Side-chain swaps in a minibinder against a YhcH/YjgK/YiaL family protein

The starting design was an 87-residue minibinder with two helices and an intervening region of strands and loops. It had no reliably predicted position on its target, a YhcH/YjgK/YiaL family protein from Bacillota. All structures, and all verdicts on whether binding rose, fell or held, were computed rather than measured.

Target sequence: MLTENIKIEGKWDYRAVRFRRAIAFLKETDFLNEQPGSVLQIGDGMRAEVQEYETMPADTCRFESHRKYFDIQYVASGEECMGYIRQSELTPAEPYDAERDLAFYEEPQTAGRVHLRAGDFAVVSPDDGHKPRCIGDAPCLVRKIVVKVPVED

Starting binder sequence: NREERQAYDRRKLRNYAKELRLLRRMARQIREASPKSDSEYVLVKIGPGKPGDDFVGYREFSMRQVRRAFRHLFRRLRALLREIAAQ

Backbone model:
């Protein structure tokens, strides 16, 4: 599924070589023995971050966005829900943190969501407000690989 | 099929029970940190790793968030129990 606002048509090129390389890296790499917190270098300014956490009730999670990178959020094991809403519909809760490349938002009145199971991935642009790590079916341990793809260069 | 629906209902009840236990664990950790208000964020252990790691099992939560999650969980549980009783 692809979702965009018609007013920003063509802003992001998801067919670019860097996205194909990132997906190929995910297909070809065995993450079984990677420690949580590990960072794997891919090249072209891309990295893969190994995450492991228990999913939390959506009411305790926050919407966030990034400015410097796209996320490719790949669920290697477990399952989670990710809230989704266009970033322009969100009200900032905190100033953008350039060191972490992270902005947090007030909870919106309504939002969409996607249920990600093992093997699923989502590509998240700077225009996408997302609320990851939410309980899907039940609290569970998730191993997630997040590929950071630079917005520019 | 009645058997499939009953199995689904039992699974949902077990899943809600797991969520309830998680919320109680979070609330305990927040109370133990003695926050100054229900809005103050407190670091809570939710998985493996060390405090301060962005990618691992510590996240900040407030008691306000946890209480809201309790209310929504109880609403869902009551709705499910009513649905089961109507079968």
């Amino acid at each position: 599924m692809l979702t965009e606002n018609i007013k920003i048509e063509g802003k992001w090129d998801y067919r670019a070589v860097r996205f194909r390389r990132a997906i190929a890296f995910l297909k070809e790499t065995d993450f079984l023995n990677e420690q949580p917190g590990s960072v794997l270098q891919i090249g072209d300014g891309m990295r893969a971050e190994v995450q492991e956490y228990e999913t939390m009730p959506a009411d305790t999670c926050r919407f966030e966005s990034h400015r410097k990178y796209f996320d490719i959020q790949y669920v290697a094991s477990g399952e989670e829900c990710m809230g989704y809403i266009r970033q322009s519909e969100l009200t900032p809760a905190e100033p953008y943190d350039a060191e972490r490349d992270l902005a947090f938002y007030e909870e919106p009145q309504t939002a969409g969501r996607v249920h990600l199971r093992a093997g699923d991935f989502a590509v998240v642009s700077p225009d996408d407000g997302h609320k990851p790590r939410c309980i899907g079916d039940a609290p569970c341990l998730v191993r997630k690989i997040v590929v950071k793809v630079p917005v520019e260069d | 099929n009645r058997e499939e629906r009953q199995a689904y209902d039992r699974r949902k009840l077990r899943n809600y029970a797991k969520e309830l236990r998680l919320l109680r664990r979070m609330a305990r950790q927040i109370r133990e940190a003695s926050p100054k208000s229900d809005s103050e964020y407190v670091l809570v252990k939710i998985g493996p790793g060390k405090p301060g790691d962005d990618f691992v099992g510590y996240r900040e939560f407030s008691m306000r968030q946890v209480r809201r999650a309790f209310r929504h969980l109880f609403r869902r549980l009551r709705a499910l129990l009513r649905e089961i009783a109507a079968q």

Each design was made from, and compared with, the best one so far, called the baseline. Swaps always refer to the binder, and target residues are identified as such.

The first design combined L23R in the first helix, R59E in the second strand and H72N in the second helix, which together were predicted to worsen binding. Neither it nor the start could be placed on the target with confidence, so no contacts explained the result.

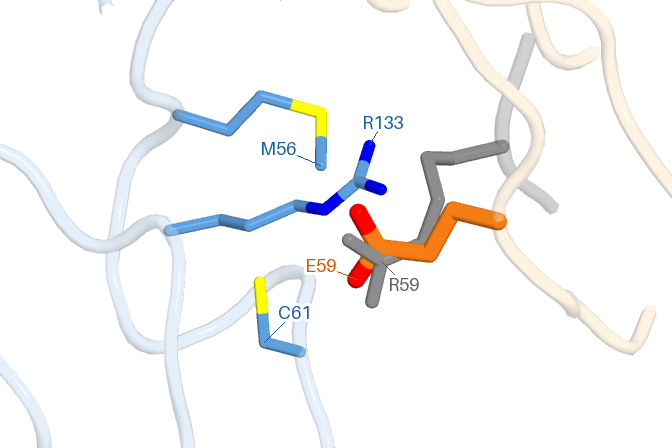
The R59E swap with target M56, C61 and R133, showing the old side chain in gray, the new one in orange and target residues in blue. Here and below, any dashes link polar atoms that lie close in one sampled model; the discussion ignores those that don't recur across predictions.

The verdict on L22F, in the first helix, was poorer predicted binding. An aromatic ring replaced a smaller, branched hydrophobic side chain, and the binder still had no settled position.

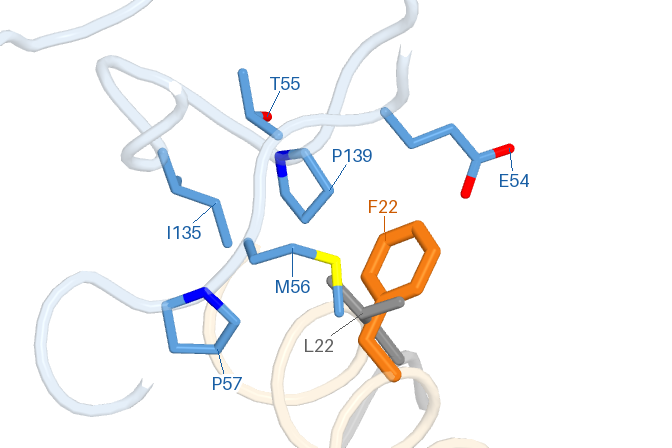
The L22F swap, with target residues including M56, P57 and P139.

A design joining L22F to the loop swap D54E and the second-helix swap V66L behaved as a compromised binder in the predictions. Both added swaps lengthened a side chain while keeping its character. The binding arrangement remained uncertain.

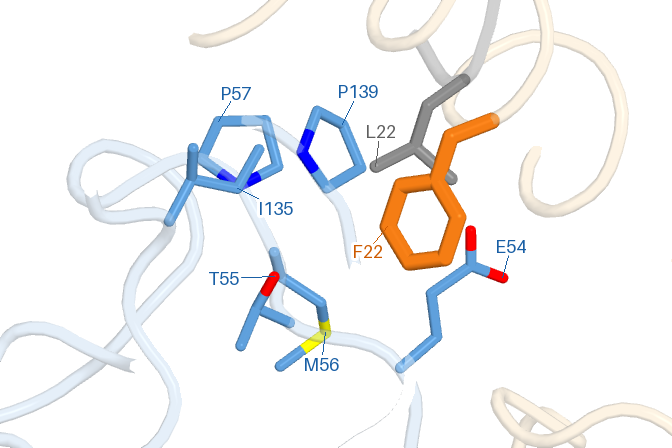
The L22F swap of this design, with target E54 to P57, I135 and P139.

With E19D and L22F in the first helix and F55M in the loop, the target was expected to be held more weakly. An acidic side chain was shortened and a loop ring gave way to a flexible chain, but there were no dependable contacts by which to judge either change.

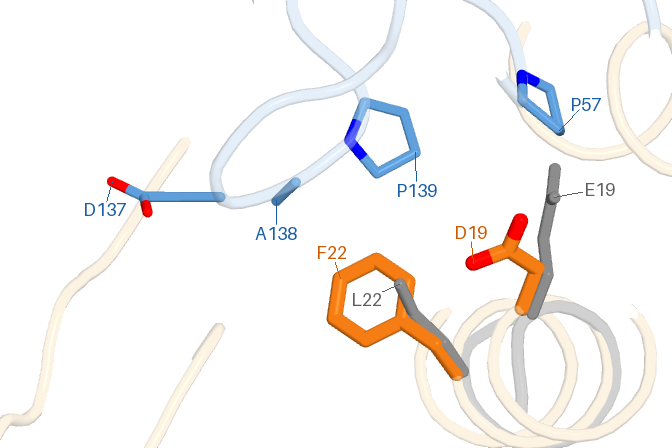
L22F and E19D with target P57, D137, A138 and P139, the old binder superimposed on the new pose.

When the binder took on L23F in the first helix, its modelled engagement with the target was impaired. The extra hydrophobic bulk brought no well-defined complex, and the cause of the decline was unclear.

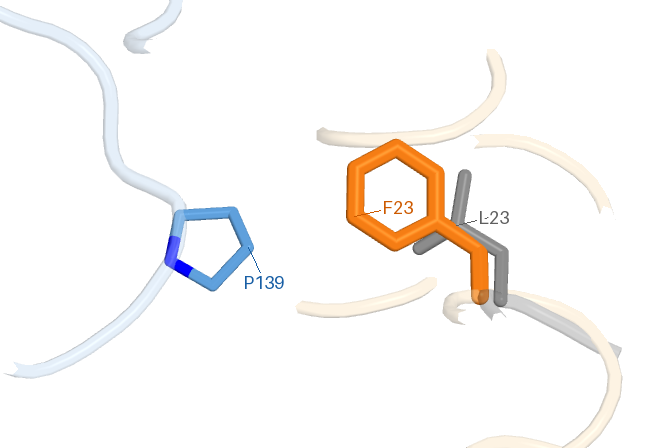
L23F with target P139, the old binder superimposed on the new pose.

Next came L22Y, which was predicted to worsen binding. Like phenylalanine, tyrosine left the binder without a clear placement. The two single swaps suggested that leucine suited position 22 better than an aromatic ring, with or without a hydroxyl.

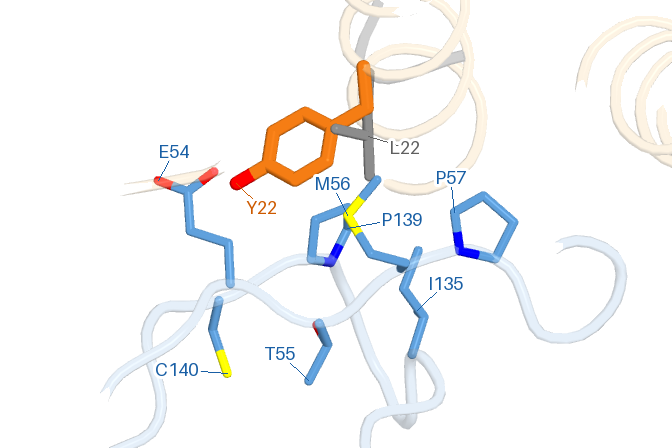
The L22Y swap, with target residues including M56, I135, P139 and C140.

For D54S in the loop with F61Y in the second strand, the computed result was poorer binding. One swap removed a negative charge and the other added a hydroxyl to a ring. No trustworthy interface emerged to show which mattered.

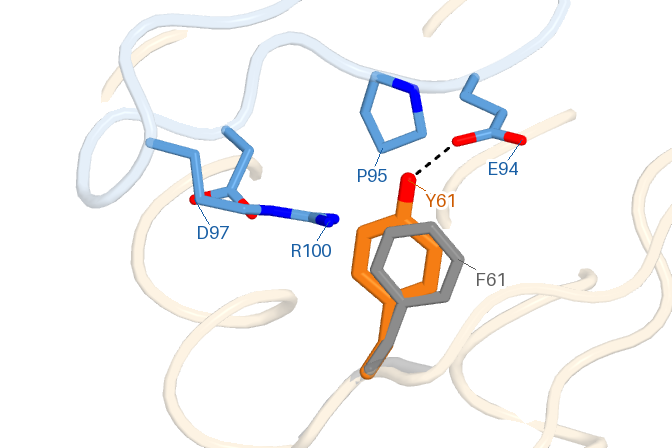
F61Y with target E94, P95, D97 and R100, the old binder overlaid on the new pose.

The design carrying L23R and V66I, one in each helix, was modelled as a weaker binder. It put a charge in place of a leucine and modestly enlarged a valine. Its position was again unresolved, and the start remained the baseline.

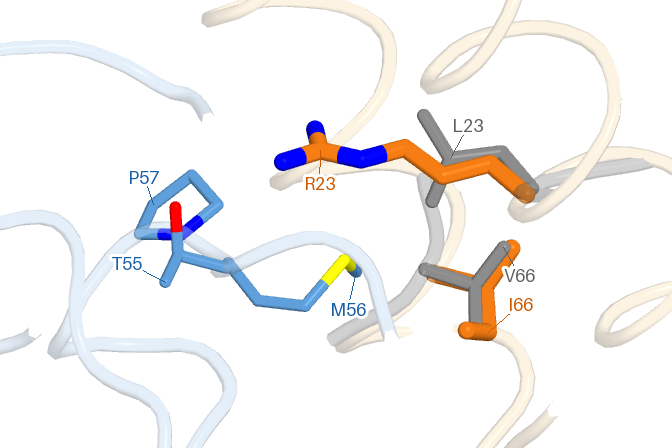
L23R and V66I with target T55, M56 and P57, the old binder overlaid on the new pose.

With K18A in the first helix and V56Y in the loop, the target was expected to be held more tightly. The binder now took up a defined position, with A18 against target P139, while Y56 made no consistent target contact. A methyl group plausibly suited the nonpolar proline ring better than a long, charged lysine, although neither swap was tested alone. Both were carried forward as the new baseline.

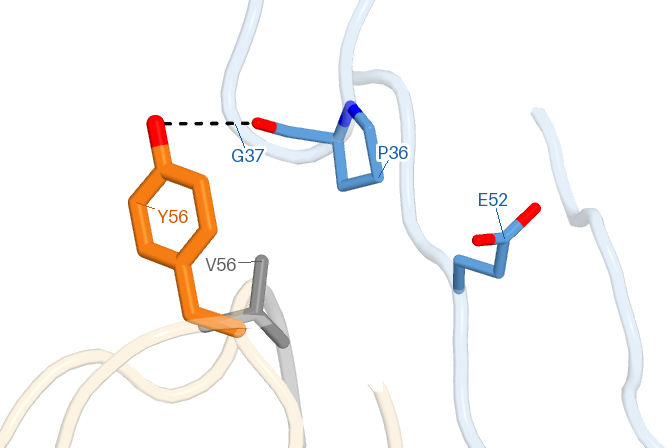
The V56Y swap with target P36, G37 and E52.

When this baseline took on M26Y in the first helix and R59E in the second strand, its predicted engagement was impaired. Binder R59 had sat near the like-charged target R133, whereas E59 formed a salt bridge with that residue and touched target M56. However, binder M26 had rested on target M56 and T60, and Y26 met target P57 instead. Binder E19 also lost target P139, and binder L22 lost target M56. Disturbed packing along the helix may have outweighed the better charge pairing.

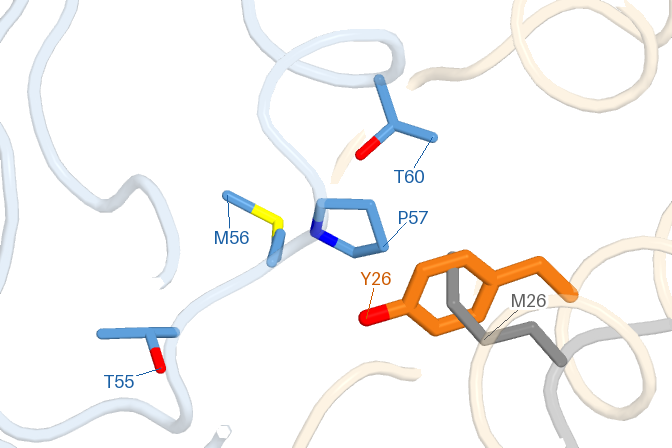
The M26Y swap with target T55, M56, P57 and T60.

The next design combined N15E and L22F in the first helix with R59K in the strand, and was predicted to worsen binding greatly. In the baseline, binder N15 lay against target D137 and A138 and hydrogen-bonded to the D137 backbone, while binder L22 touched target M56 and P139. After the swaps, the complex could no longer be modelled reliably. A glutamate beside target D137 may have been repelled, and lysine kept the positive charge that had faced target R133, but the three effects could not be separated.

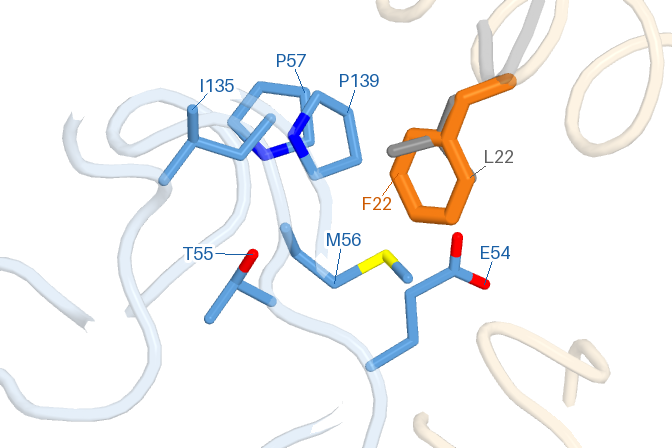
L22F with target residues including M56 and P139, the variant superimposed on the earlier design's pose.

The verdict on L22Y alone, now in this baseline, was far poorer predicted binding. Leucine had packed against target M56 and P139, and with tyrosine the binder lost its defined position. The site probably had too little room for a ring, in keeping with every earlier aromatic swap there.

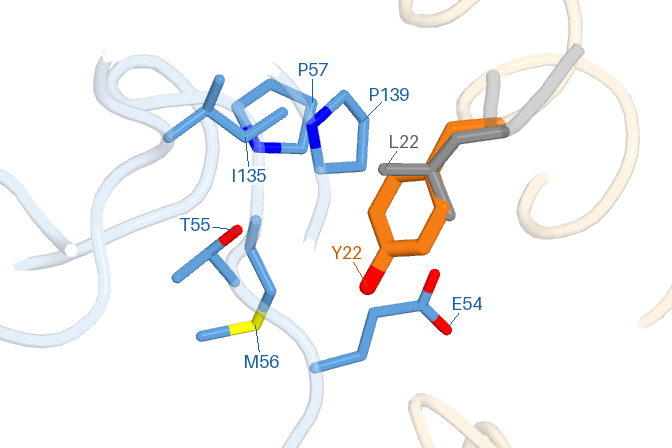
The L22Y swap with target E54 to P57, I135 and P139.

The loop variant F55G behaved as a greatly improved binder in the predictions. Phenylalanine had rested on target G37 and Q51, whereas glycine made a backbone-to-backbone hydrogen bond with target E52. Binder Y56 also gained packing against target Y53. Glycine has no side chain and allows unusual backbone angles, so it probably let the loop approach the target strand closely enough to pair with it. F55G joined the baseline.

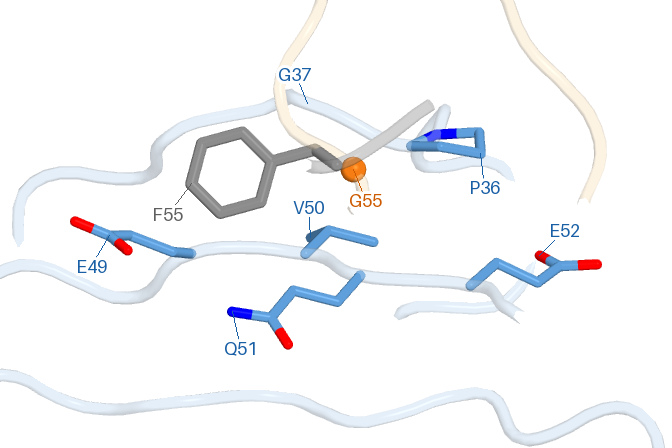
The F55G swap with target P36, G37 and E49 to E52.

With D54H in the loop and R59A and F61V in the second strand, the target was expected to be held more tightly. Binder D54 had only grazed target G37, V50 and Q51, but H54 packed against target G37, V39 and E49 and hydrogen-bonded to E49. Binder A59 touched target M56 and placed no positive charge beside target R133. Binder V61 kept the phenylalanine's contact with target T60 but not with M56.

Neighboring contacts shifted too. Binder M26 gained target T60, binder Y41 gained target R62 and binder I46 gained target Y53. Binder L22 and M26 left target M56, and binder R68 lost a hydrogen bond to the backbone of target D59. A closer loop fit and relief of repulsion were both plausible causes, though no swap was isolated. All three entered the baseline.

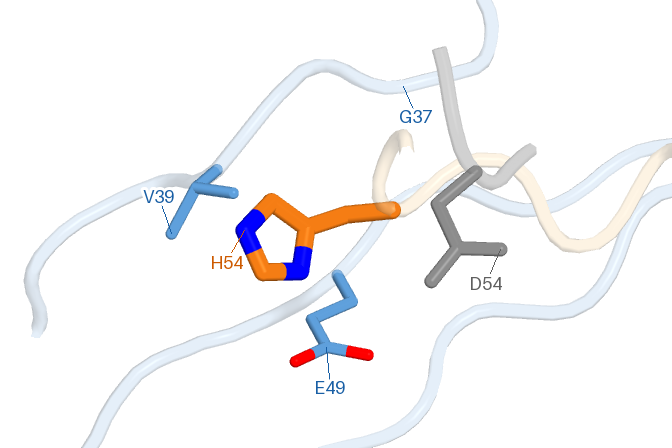
The D54H swap with target G37, V39 and E49.

When the binder took on Q65F in the second helix, its modelled engagement was severely impaired. Glutamine had lain against target T60, and with phenylalanine no dependable placement remained. The rigid ring may have been too bulky for this spot.

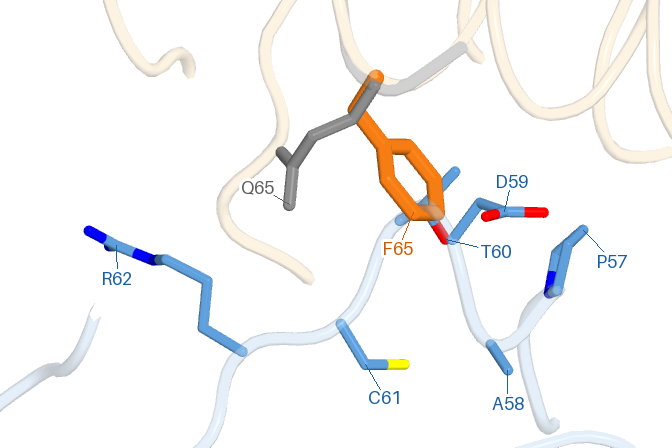
Q65F with target P57 to R62, the variant superimposed on the earlier design's pose.

Next came the loop swaps Y41F and Y56F, which were predicted to worsen binding. Each removed a hydroxyl, and binder residue 41 stayed against target R62. Binder Y56 had touched target Q51, Y53 and R133 and hydrogen-bonded to target E64, but F56 lay against target P36 and E52 instead. Binder I46 lost its packing with target Y53 and its backbone bond to target E54, and binder R25 lost its salt bridge to that same glutamate. New contacts of binder M26 with target M56 and binder Q65 with target D59 apparently did not compensate. Without its hydroxyl anchor, the ring at 56 may have settled elsewhere and disturbed the loop.

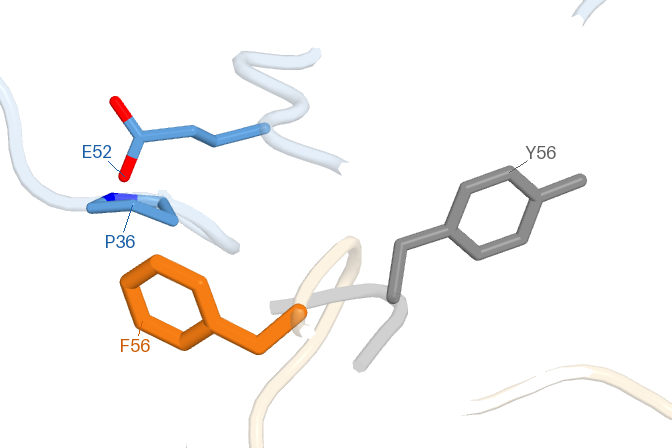
Y56F with target P36 and E52, the old binder overlaid on the new pose.

For Q65M, the computed result was essentially unchanged binding. Methionine kept the contact with target T60 and reached target C61 and R62, while binder Y41 gained a hydrogen bond to R62. Position 65 thus seemed to accept a flexible, unbranched chain more readily than a ring. The extra contacts brought no evident advantage, and the baseline kept glutamine.

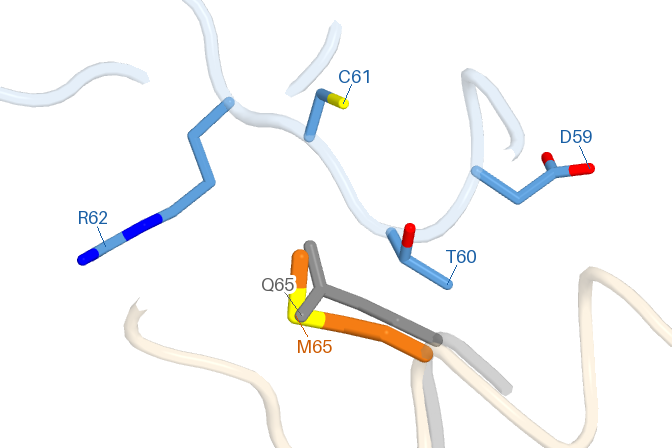
The Q65M swap with target D59, T60, C61 and R62.

The design carrying L23Y in the first helix with P48H and H54G in the loop was modelled as a compromised binder. Residue 23 still touched target P57. Binder P48 had packed against target P36 and E52, but histidine only brushed E52. Binder G54 lacked the histidine's packing and its hydrogen bond to target E49, merely skimming target G37, V50 and Q51. Target P57 gained binder M26 and A69 but lost binder E19, and binder Y41 and Y56 parted from target R62 and Y53, respectively. A looser loop was a likely cause, though no single swap could be blamed.

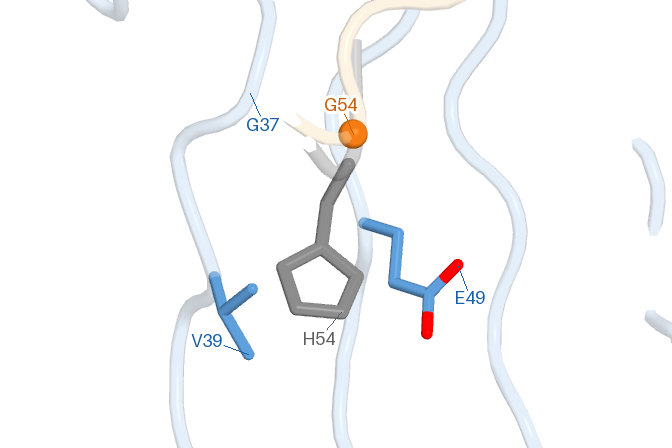
The H54G swap with target G37, V39 and E49.

With the loop swaps Y41P and Y56A and the second-helix swap H72S, the target was expected to be held about equally tightly. Binder P41 made no lasting contact where tyrosine had met target R62. Binder A56 kept target Q51 and Y53 but lost R133 and the bond to E64. Binder S72 scarcely reached target D59, which histidine had touched and hydrogen-bonded, and binder A69 moved from target D59 to P57. The bond to target E64 therefore looked dispensable here, suggesting that the earlier decline with Y56F owed more to a misplaced ring than to the missing bond itself. The baseline was retained.

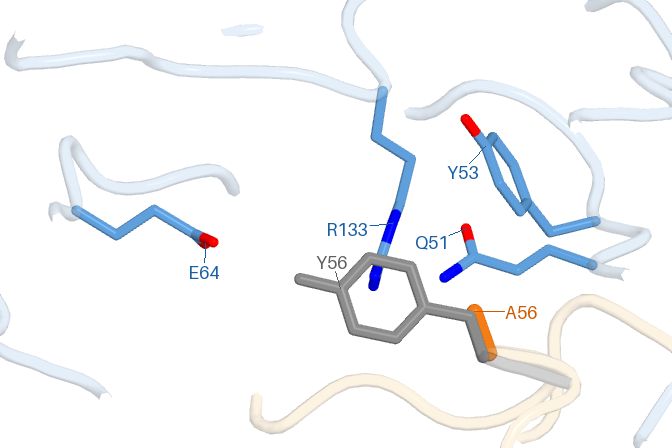
The Y56A swap with target Q51, Y53, E64 and R133.

The best design overall carried K18A, D54H, F55G, V56Y, R59A and F61V. It ranked far above the start in predicted binding, and its interface was modelled with confidence.

Final binder sequence: NREERQAYDRRKLRNYAAELRLLRRMARQIREASPKSDSEYVLVKIGPGKPGDHGYGYAEVSMRQVRRAFRHLFRRLRALLREIAAQ

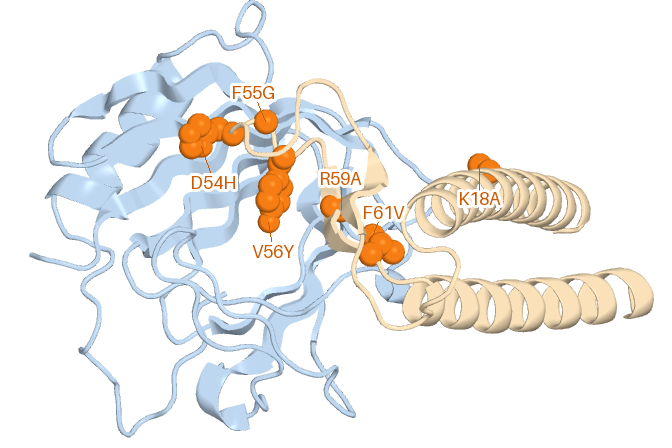
The whole final complex, with the target in pale blue, the binder in pale orange and side chains that differ from the start as orange spheres.

Against this target, the predictions favored a binder loop paired with the target's E49 to E54 strand, through backbone bonds from binder G55 to target E52 and from binder I46 to target E54. Glycine at 55 had the clearest individual support. Histidine at 54, reaching target E49, and proline at 48 were supported only by combined swaps. Position 56 accepted tyrosine or, alongside other changes, alanine.

Elsewhere, the predictions favored compact nonpolar side chains: binder A18 and L22 against target P139, L23 against target P57, A59 against target M56, and V61 with the flexible M26 against target T60. Position 65 took glutamine or methionine. Around this packing, binder N15 met target D137, and salt bridges joined binder R25 to target E54, binder E60 to target R62 and R100, and binder R68 to target D59, although those three charged positions were never varied. Binder Y41 and H72 appeared replaceable. The predictions argued against phenylalanine or tyrosine at 22 and phenylalanine at 23, 55 or 65, and less certainly against tyrosine at 26, phenylalanine at 56 and like charges facing target R133 or D137.